# Mutating a minibinder against a RidA family protein

The target was a RidA family protein from Eubacteriales.

Target sequence: MAIRRFESNGRYSKVVEHNGILYISGQVCKDPSGDIKAQTAQTLERIEEALLKYGSDKEHMLSATVYIKDMALFKEMNSVYDAWVVKDNEPARACVEAKLASPSILVEISCIAAVK

Starting binder sequence: SELLKEVERLLSSEVLERLYKLLPNATIRKVVIEDDNLYVILFDKKSPNWLAVVTFRKKGDGFDEMRLRFIKIKDVGVSGKKVDVKAVLKRVRS

In silico complex, binder last:
């Protein structure tokens, strides 16, 4: 099966599809002026937008990797994530602390999903 | 407050506990029921440029199936403590 690459910018593709699997580049919030809950909600909205655009949805997520600036934010991030994720269709997940591209960015999420 | 008491009358204790866990420090600014949805509009001073909007769908005699959105205050024309409900709902539904 051919590899399909979408929204490429010379450095990376926002989405790569191969053999019915989507690889979604790490997403961050559009506006980092809010706290961890606002940033998490925005990030998940962008993940969901990408899933839907390319023939998937949050019920078909296979893996989510959460990069969080500070583990002190873990509980608040999860309060938003847990309300968003589909019960009984939760993806595999890792959450790790990482220094992100900008000091104002508190969370980044990358996702792997199956096409419907 | 009267808005908090209204929300407490509309939600089961289980659903209400999920709301408190999600936004424990936010203040309710408006409560709206429209088209079988309950919209709770909240402000959290930890995110002073944002409104949180928690939407519940009608389920039986109550509301469940909580969804959280954050709406930037300047995008809906809010001034002071006044909330433009129509503008907020338009953003949430888009």
């Amino acid at each position: 099966m051919a590899i399909r690459r979408f929204e490429s910018n010379g450095r990376y593709s926002k989405v790569v599809e191969h053999n019915g699997i989507l690889y979604i580049s790490g997403q961050v919030c559009k506006d980092p002026s809010g706290d961890i809950k606002a940033q998490t909600a925005q990030t998940l909205e962008r993940i969901e937008e990408a899933l839907l655009k390319y023939g998937s949805d949050k019920e078909h997520m296979l893996s989510a990797t959460v990069y969080i600036k500070d583990m002190a934010l873990f509980k608040e991030m999860n309060s938003v994530y847990d309300a968003w994720v589909v019960k009984d269709n939760e993806p595999a997940r890792a959450c790790v602390e990482a220094k992100l591209a900008s000091p104002s960015i508190l969370v980044e999420i990358s996702c792997i999903a199956a096409v419907k | 407050s009267e808005l908090l008491k209204e929300v407490e009358r509309l939600l089961s204790s289980e659903v209400l506990e999920r709301l408190y866990k999600l936004l424990p420090n936010a203040t309710i600014r408006k409560v709206v029921i429209e088209d079988d949805n309950l919209y709770v509009i909240l402000f959290d001073k930890k995110s002073p440029n944002w409104l949180a909007v928690v939407t519940f769908r009608k389920k039986g005699d109550g509301f469940d199936e909580m969804r959280l959105r954050f709406i930037k205050i300047k995008d809906v024309g809010v001034s002071g403590k006044k909330v433009d409900v129509k503008a907020v709902l338009k953003r949430v539904r888009s």

All structures and binding outcomes here were predicted, and none was measured.

## Round 1: K46 to M, R69 to H

When the binder took on K to M at position 46 and R to H at position 69, its predicted engagement was impaired. Loop residue K46 had rested against target D35, and R69 on strand 4 had formed a salt bridge with target E45. Removing positive charge beside these acids may have hurt. The starting design remained the current lead.

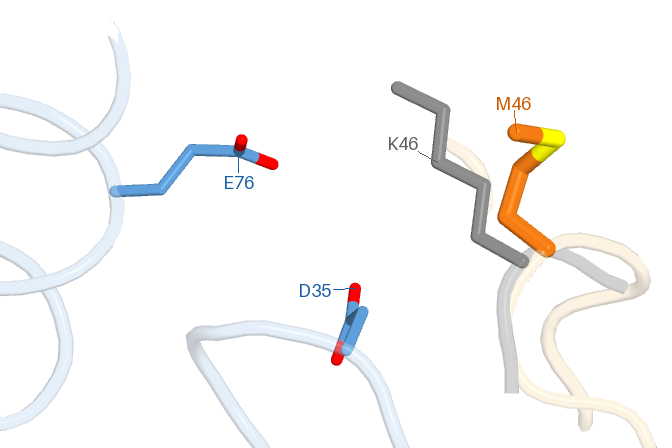
K to M at position 46 near target D35 and E76, overlaid on the earlier pose, with the old side chain gray, the new orange and target residues blue. The close-ups each come from a single predicted structure, whose polar contacts are dashed; the text goes by what most predictions agree on, which may be fewer bonds.

## Round 2: D44 to Y

D to Y at position 44 left the binder with tighter predicted binding. This loop aspartate had sat near target D35, whereas tyrosine lay against target K37, plausibly trading repulsion for packing. Binder K21 gained a salt bridge to target D82 and binder M66 reached target A83, while binder L22 lost a backbone hydrogen bond to target K37. The mutation was kept.

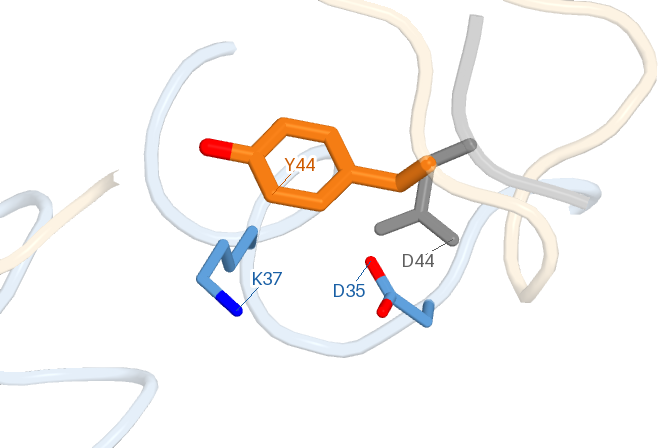
D to Y at position 44, with target D35 and K37.

## Round 3: L22 to V, N49 to K

With L to V at position 22 and N to K at position 49, the binder was predicted to rank far below the current lead. L22 on helix 2 had nestled against target S79 and V80; loop residue N49 had no stable partner. Valine may have been too short, but no reliable pose emerged to check this. Both were dropped.

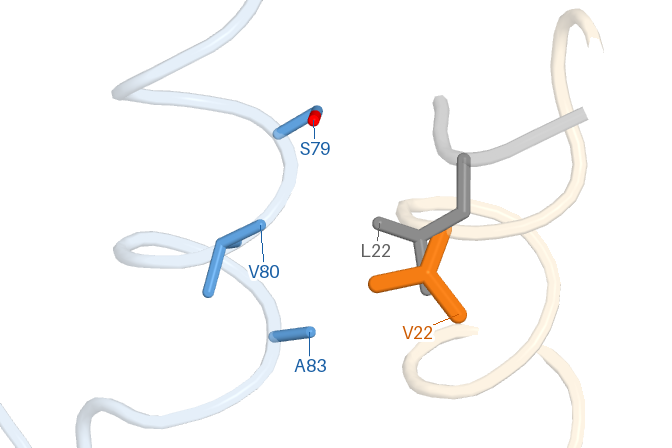
L to V at position 22, with target S79, V80 and A83.

## Round 4: R18 to K, L68 to V

For R to K at position 18 and L to V at position 68, the computed change in binding was an increase. On helix 2, lysine retained arginine's hydrogen bond to the backbone of target V85 and added packing against target D82 and A83. On strand 4, valine gave up leucine's contact with target V80 and only grazed target A41 and A83. Neither could be credited alone, and both entered the current lead.

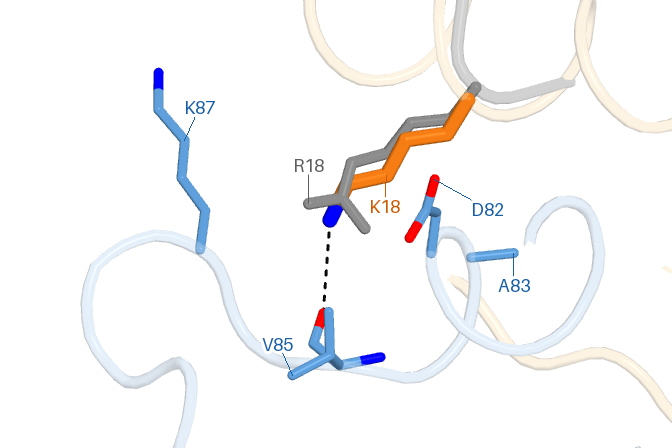
R to K at position 18, with target D82, A83 and V85.

## Round 5: L22 to V, S47 to N

The variant with L to V at position 22 and S to N at position 47 was judged far worse in predicted binding and discarded. Loop residue S47 had hydrogen-bonded to target D35, including its backbone. The longer asparagine might have upset that geometry, but the pose was uncertain and the valine could also have been responsible.

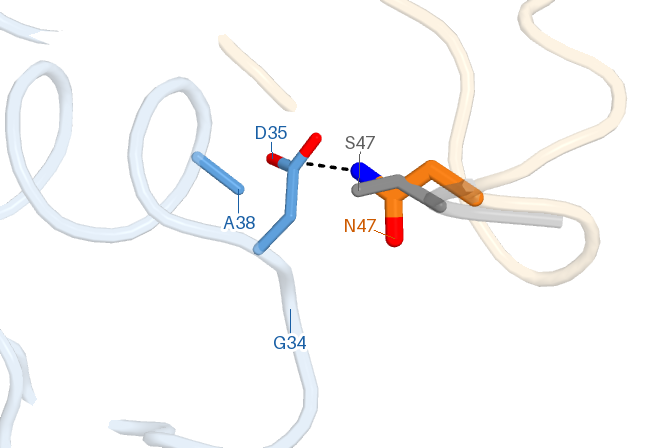
S to N at position 47, with target G34, D35 and A38.

## Round 6: K21 to Q

When the binder took on K to Q at position 21, its modelled engagement was preserved. This helix 2 residue still touched target S79 but lost its salt bridge to target D82. Binder K18 left target A83 and gained a hydrogen bond to the backbone of target D82, perhaps compensating. The current lead stood.

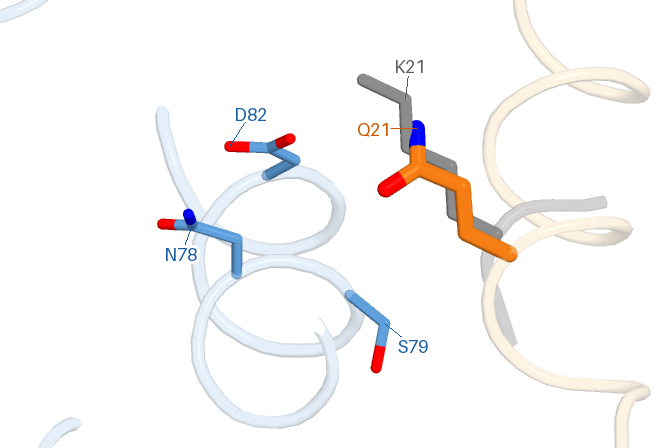
K to Q at position 21, with target S79 and D82.

## Round 7: M66 to D

M to D at position 66 left predicted binding much weaker. M66 on strand 4 had lain against target A83, whose methyl group offers a charge nothing to pair with. That mismatch may explain why the variant could not be placed reliably. Methionine stayed.

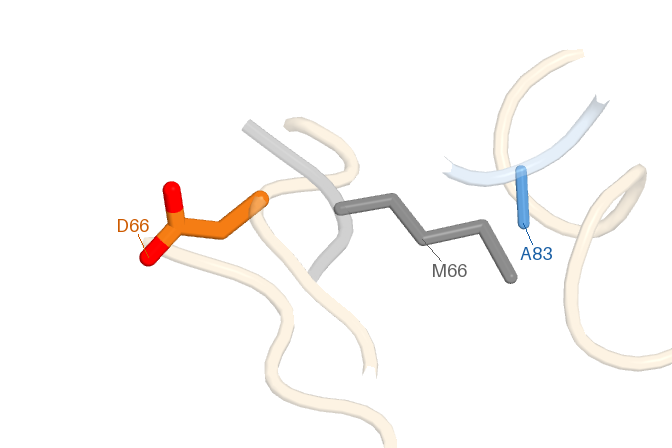
M to D at position 66 on the earlier pose, with target A83.

## Round 8: N49 to K, F70 to Y

With N to K at position 49 and F to Y at position 70, the binder fell far below the current lead in the predictions. F70 on strand 4 had covered target K37, A38 and A41, while binder N49 lacked a lasting contact. The pose was unresolved and the cause unclear. Neither mutation was kept.

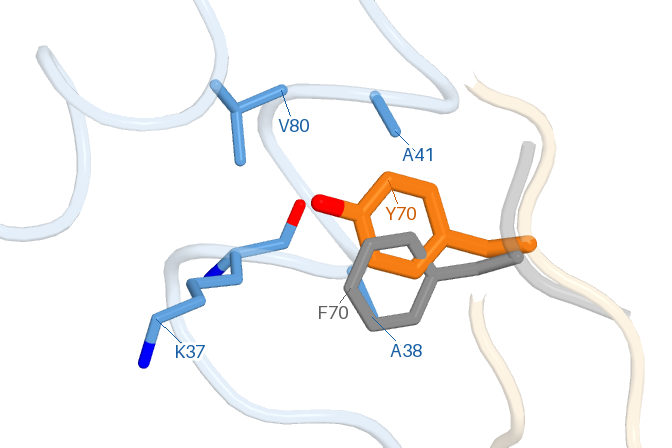
F to Y at position 70 on the earlier pose, with target K37, A38 and A41.

## Round 9: E14 to K, L22 to I

E to K at position 14 and L to I at position 22 brought a large decrease in computed binding. The charge reversal on helix 2 removed a salt bridge and packing with target K87. Isoleucine, which branches closer to the backbone than leucine, only brushed target K37, S79 and V80. Either loss could have mattered, and both mutations were dropped.

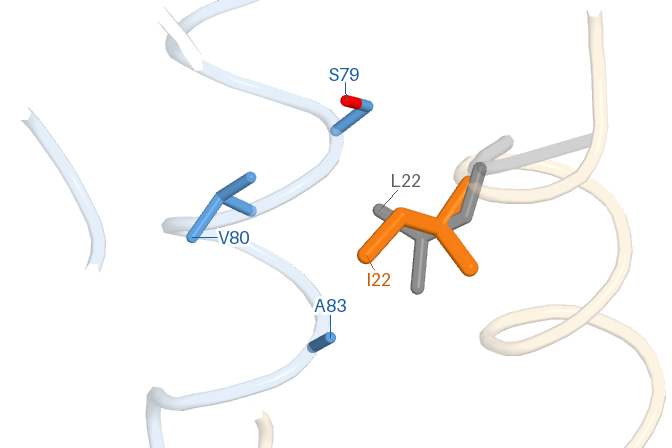
L to I at position 22, with target S79, V80 and A83.

## Round 10: K46 to M, F70 to A

Against the current lead, K to M at position 46 with F to A at position 70 was predicted to bind far worse. Binder K46 had by now only skimmed target D35, so stripping the ring from target K37, A38 and A41 seemed the likelier cause. The variant had no dependable pose and was set aside.

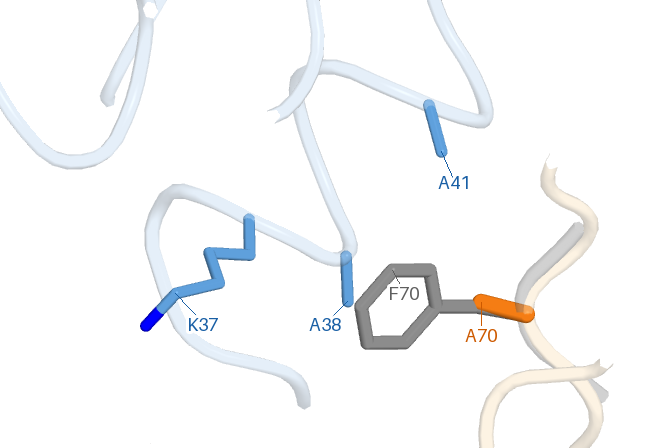
F to A at position 70 on the earlier pose, with target K37, A38 and A41.

## Round 11: F70 to Y

When the binder took on F to Y at position 70 alone, its predicted engagement was severely impaired. Tyrosine added just a hydroxyl to the ring facing target K37, A38 and A41, yet no convincing pose remained. The contacts did not explain so large an effect. The current lead was unchanged.

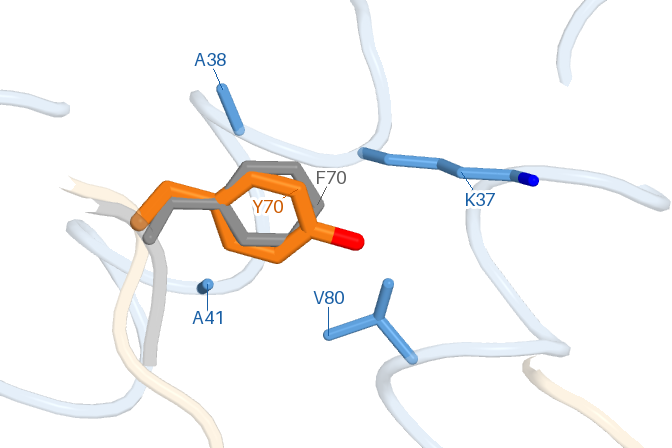
F to Y at position 70, with target K37, A38, A41 and V80.

## Round 12: Y44 to A, F70 to N

Y to A at position 44 and F to N at position 70 left the binder with far looser modelled binding. Both rings had leaned on target K37, and smaller side chains presumably could not replace that surface. Placement was uncertain, and both rings were retained.

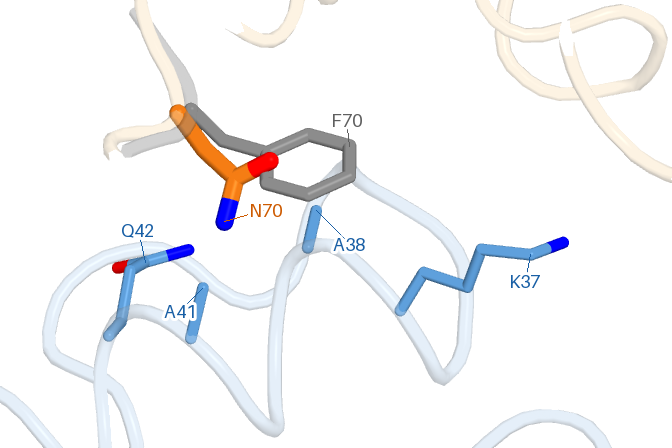
F to N at position 70 on the earlier pose, with target K37, A38 and A41.

## Round 13: L22 to A, M66 to Y

With L to A at position 22 and M to Y at position 66, the binder's predicted rank was far below the current lead's. Alanine may have fallen short of target S79 and V80, or tyrosine may have crowded target A83. No trustworthy pose distinguished these ideas, and the pair was discarded.

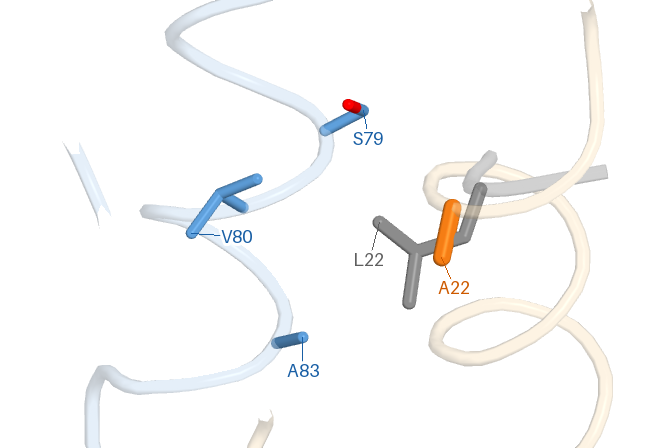
L to A at position 22 on the earlier pose, with target S79, V80 and A83.

## Round 14: R67 to K

For R to K at position 67, computed binding showed essentially no change. On strand 4, arginine had paired with target E48 while sitting near the like-charged target K58. Lysine held no steady contact, so losing attraction and repulsion together may have evened out. Binder K18 also gained a hydrogen bond to the backbone of target D82. Arginine stayed.

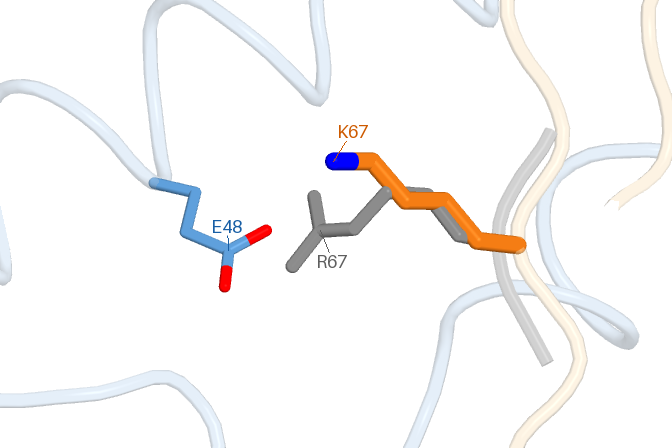
R to K at position 67, with target E48.

## Round 15: S47 to N, F70 to Y

The variant with S to N at position 47 and F to Y at position 70 was judged a far worse binder in the predictions. It altered both a hydrogen-bond partner of target D35 and the ring over target A38, and found no clear pose. Tyrosine alone had already fared badly, leaving asparagine's part unknown. Neither was adopted.

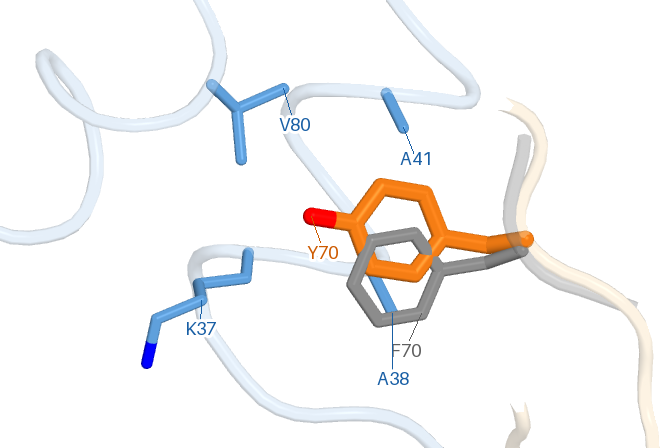
F to Y at position 70 on the earlier pose, with target K37, A38 and A41.

## Round 16: M66 to D, F70 to Y

When the binder took on M to D at position 66 and F to Y at position 70, its expected engagement was greatly impaired. Each mutation had separately unsettled the pose, one facing target A83 and the other target K37, A38 and A41. Combining them rescued neither, and the current lead stood.

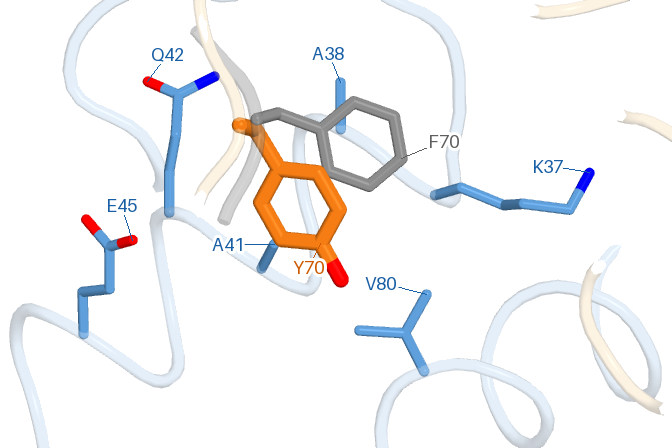
F to Y at position 70 on the earlier pose, with target residues including K37, A38 and A41.

## Round 17: K21 to Y, R67 to Q

K to Y at position 21 and R to Q at position 67 left predicted binding much weaker, with no reliable pose. The salt bridges to target D82 and E48 had each seemed dispensable in rounds 6 and 14. Losing both may have been too much, or the new side chains may have fitted poorly. Both were dropped.

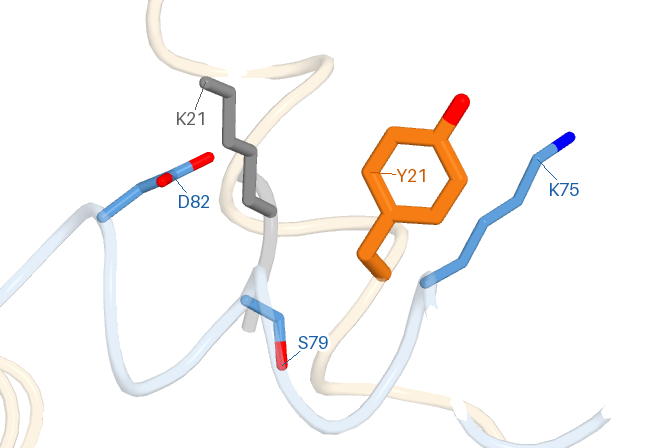
K to Y at position 21, with target K75, S79 and D82.

## Round 18: K18 to W, W50 to S

With K to W at position 18 and W to S at position 50, the binder was predicted to rank far below the current lead. Binder K18 had contacted target D82, A83 and V85. W50 on strand 3 had covered target D31 and G34 and hydrogen-bonded to target S33. Added bulk at one site or lost bulk at the other could explain the unresolved pose. Neither mutation was kept.

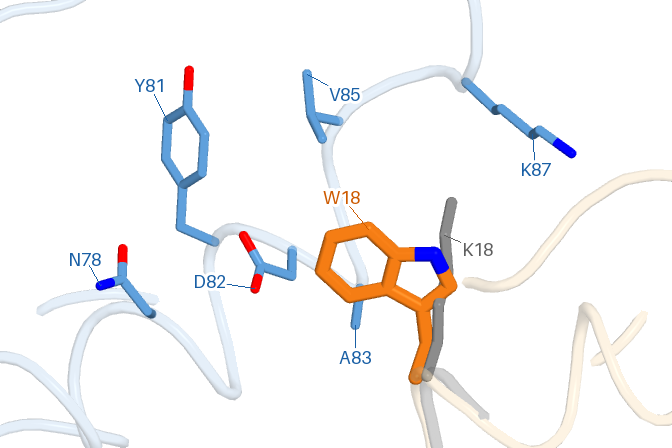
K to W at position 18 on the earlier pose, with target D82, A83 and V85.

## Round 19: E65 to I, F70 to Y

E to I at position 65 and F to Y at position 70 brought a large increase in computed binding. On strand 4, E65 had lacked a stable partner, whereas isoleucine settled against target A83. Tyrosine kept phenylalanine's contacts with target K37, A38 and A41.

New hydrogen bonds joined the backbones of binder R67 and target A83, the backbone of binder M66 and target K58, and binder K18 and the backbone of target D82. Binder K18 left target A83, and hydrogen bonds were lost from binder S47 to the backbone of target D35 and from binder W50 to target S33.

Since tyrosine alone had fared far worse, isoleucine made the difference in its presence, perhaps by seating strand 4 more closely. Isoleucine was never tried alone, so whether tyrosine helped remained unknown. Both were kept.

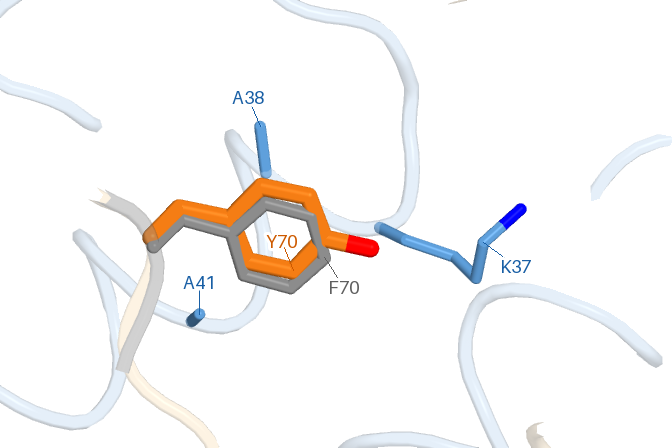
F to Y at position 70, with target K37, A38 and A41.

## The final design and what the predictions favored

The round 19 design was the best overall, with a confidently modelled interface and far better predicted binding than the start. It carried the new residues K18, Y44, I65, V68 and Y70.

Final sequence: SELLKEVERLLSSEVLEKLYKLLPNATIRKVVIEDDNLYVILFYKKSPNWLAVVTFRKKGDGFDIMRVRYIKIKDVGVSGKKVDVKAVLKRVRS

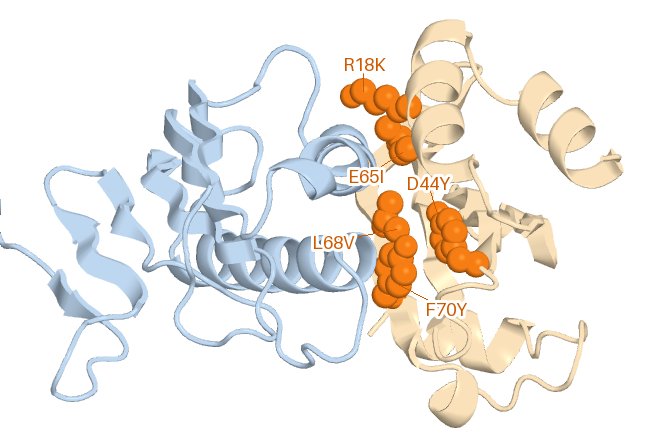
The final complex, with the target pale blue, the binder pale orange and side chains that differ from the start as orange spheres.

The predictions favored nonpolar side chains at binder positions 65 and 66 near target A83, leucine at 22 against target S79 and V80, and aromatic rings at 44 and 70 around target K37. Tyrosine at 70 was favored only alongside I65. Around this packing, the best design kept binder E14 opposite target K87, K18 and K21 by target D82, S47 by target D35, and W50 and K72 by target D31, although most of these were not tested singly. Binder positions 21 and 67 each tolerated a mild polar substitution.

The predictions disfavored aspartate at binder position 44 or 66. Variants that shortened or rebranched binder L22, or removed the ring at 50 or 70, also fared far worse, though always in company with a second mutation.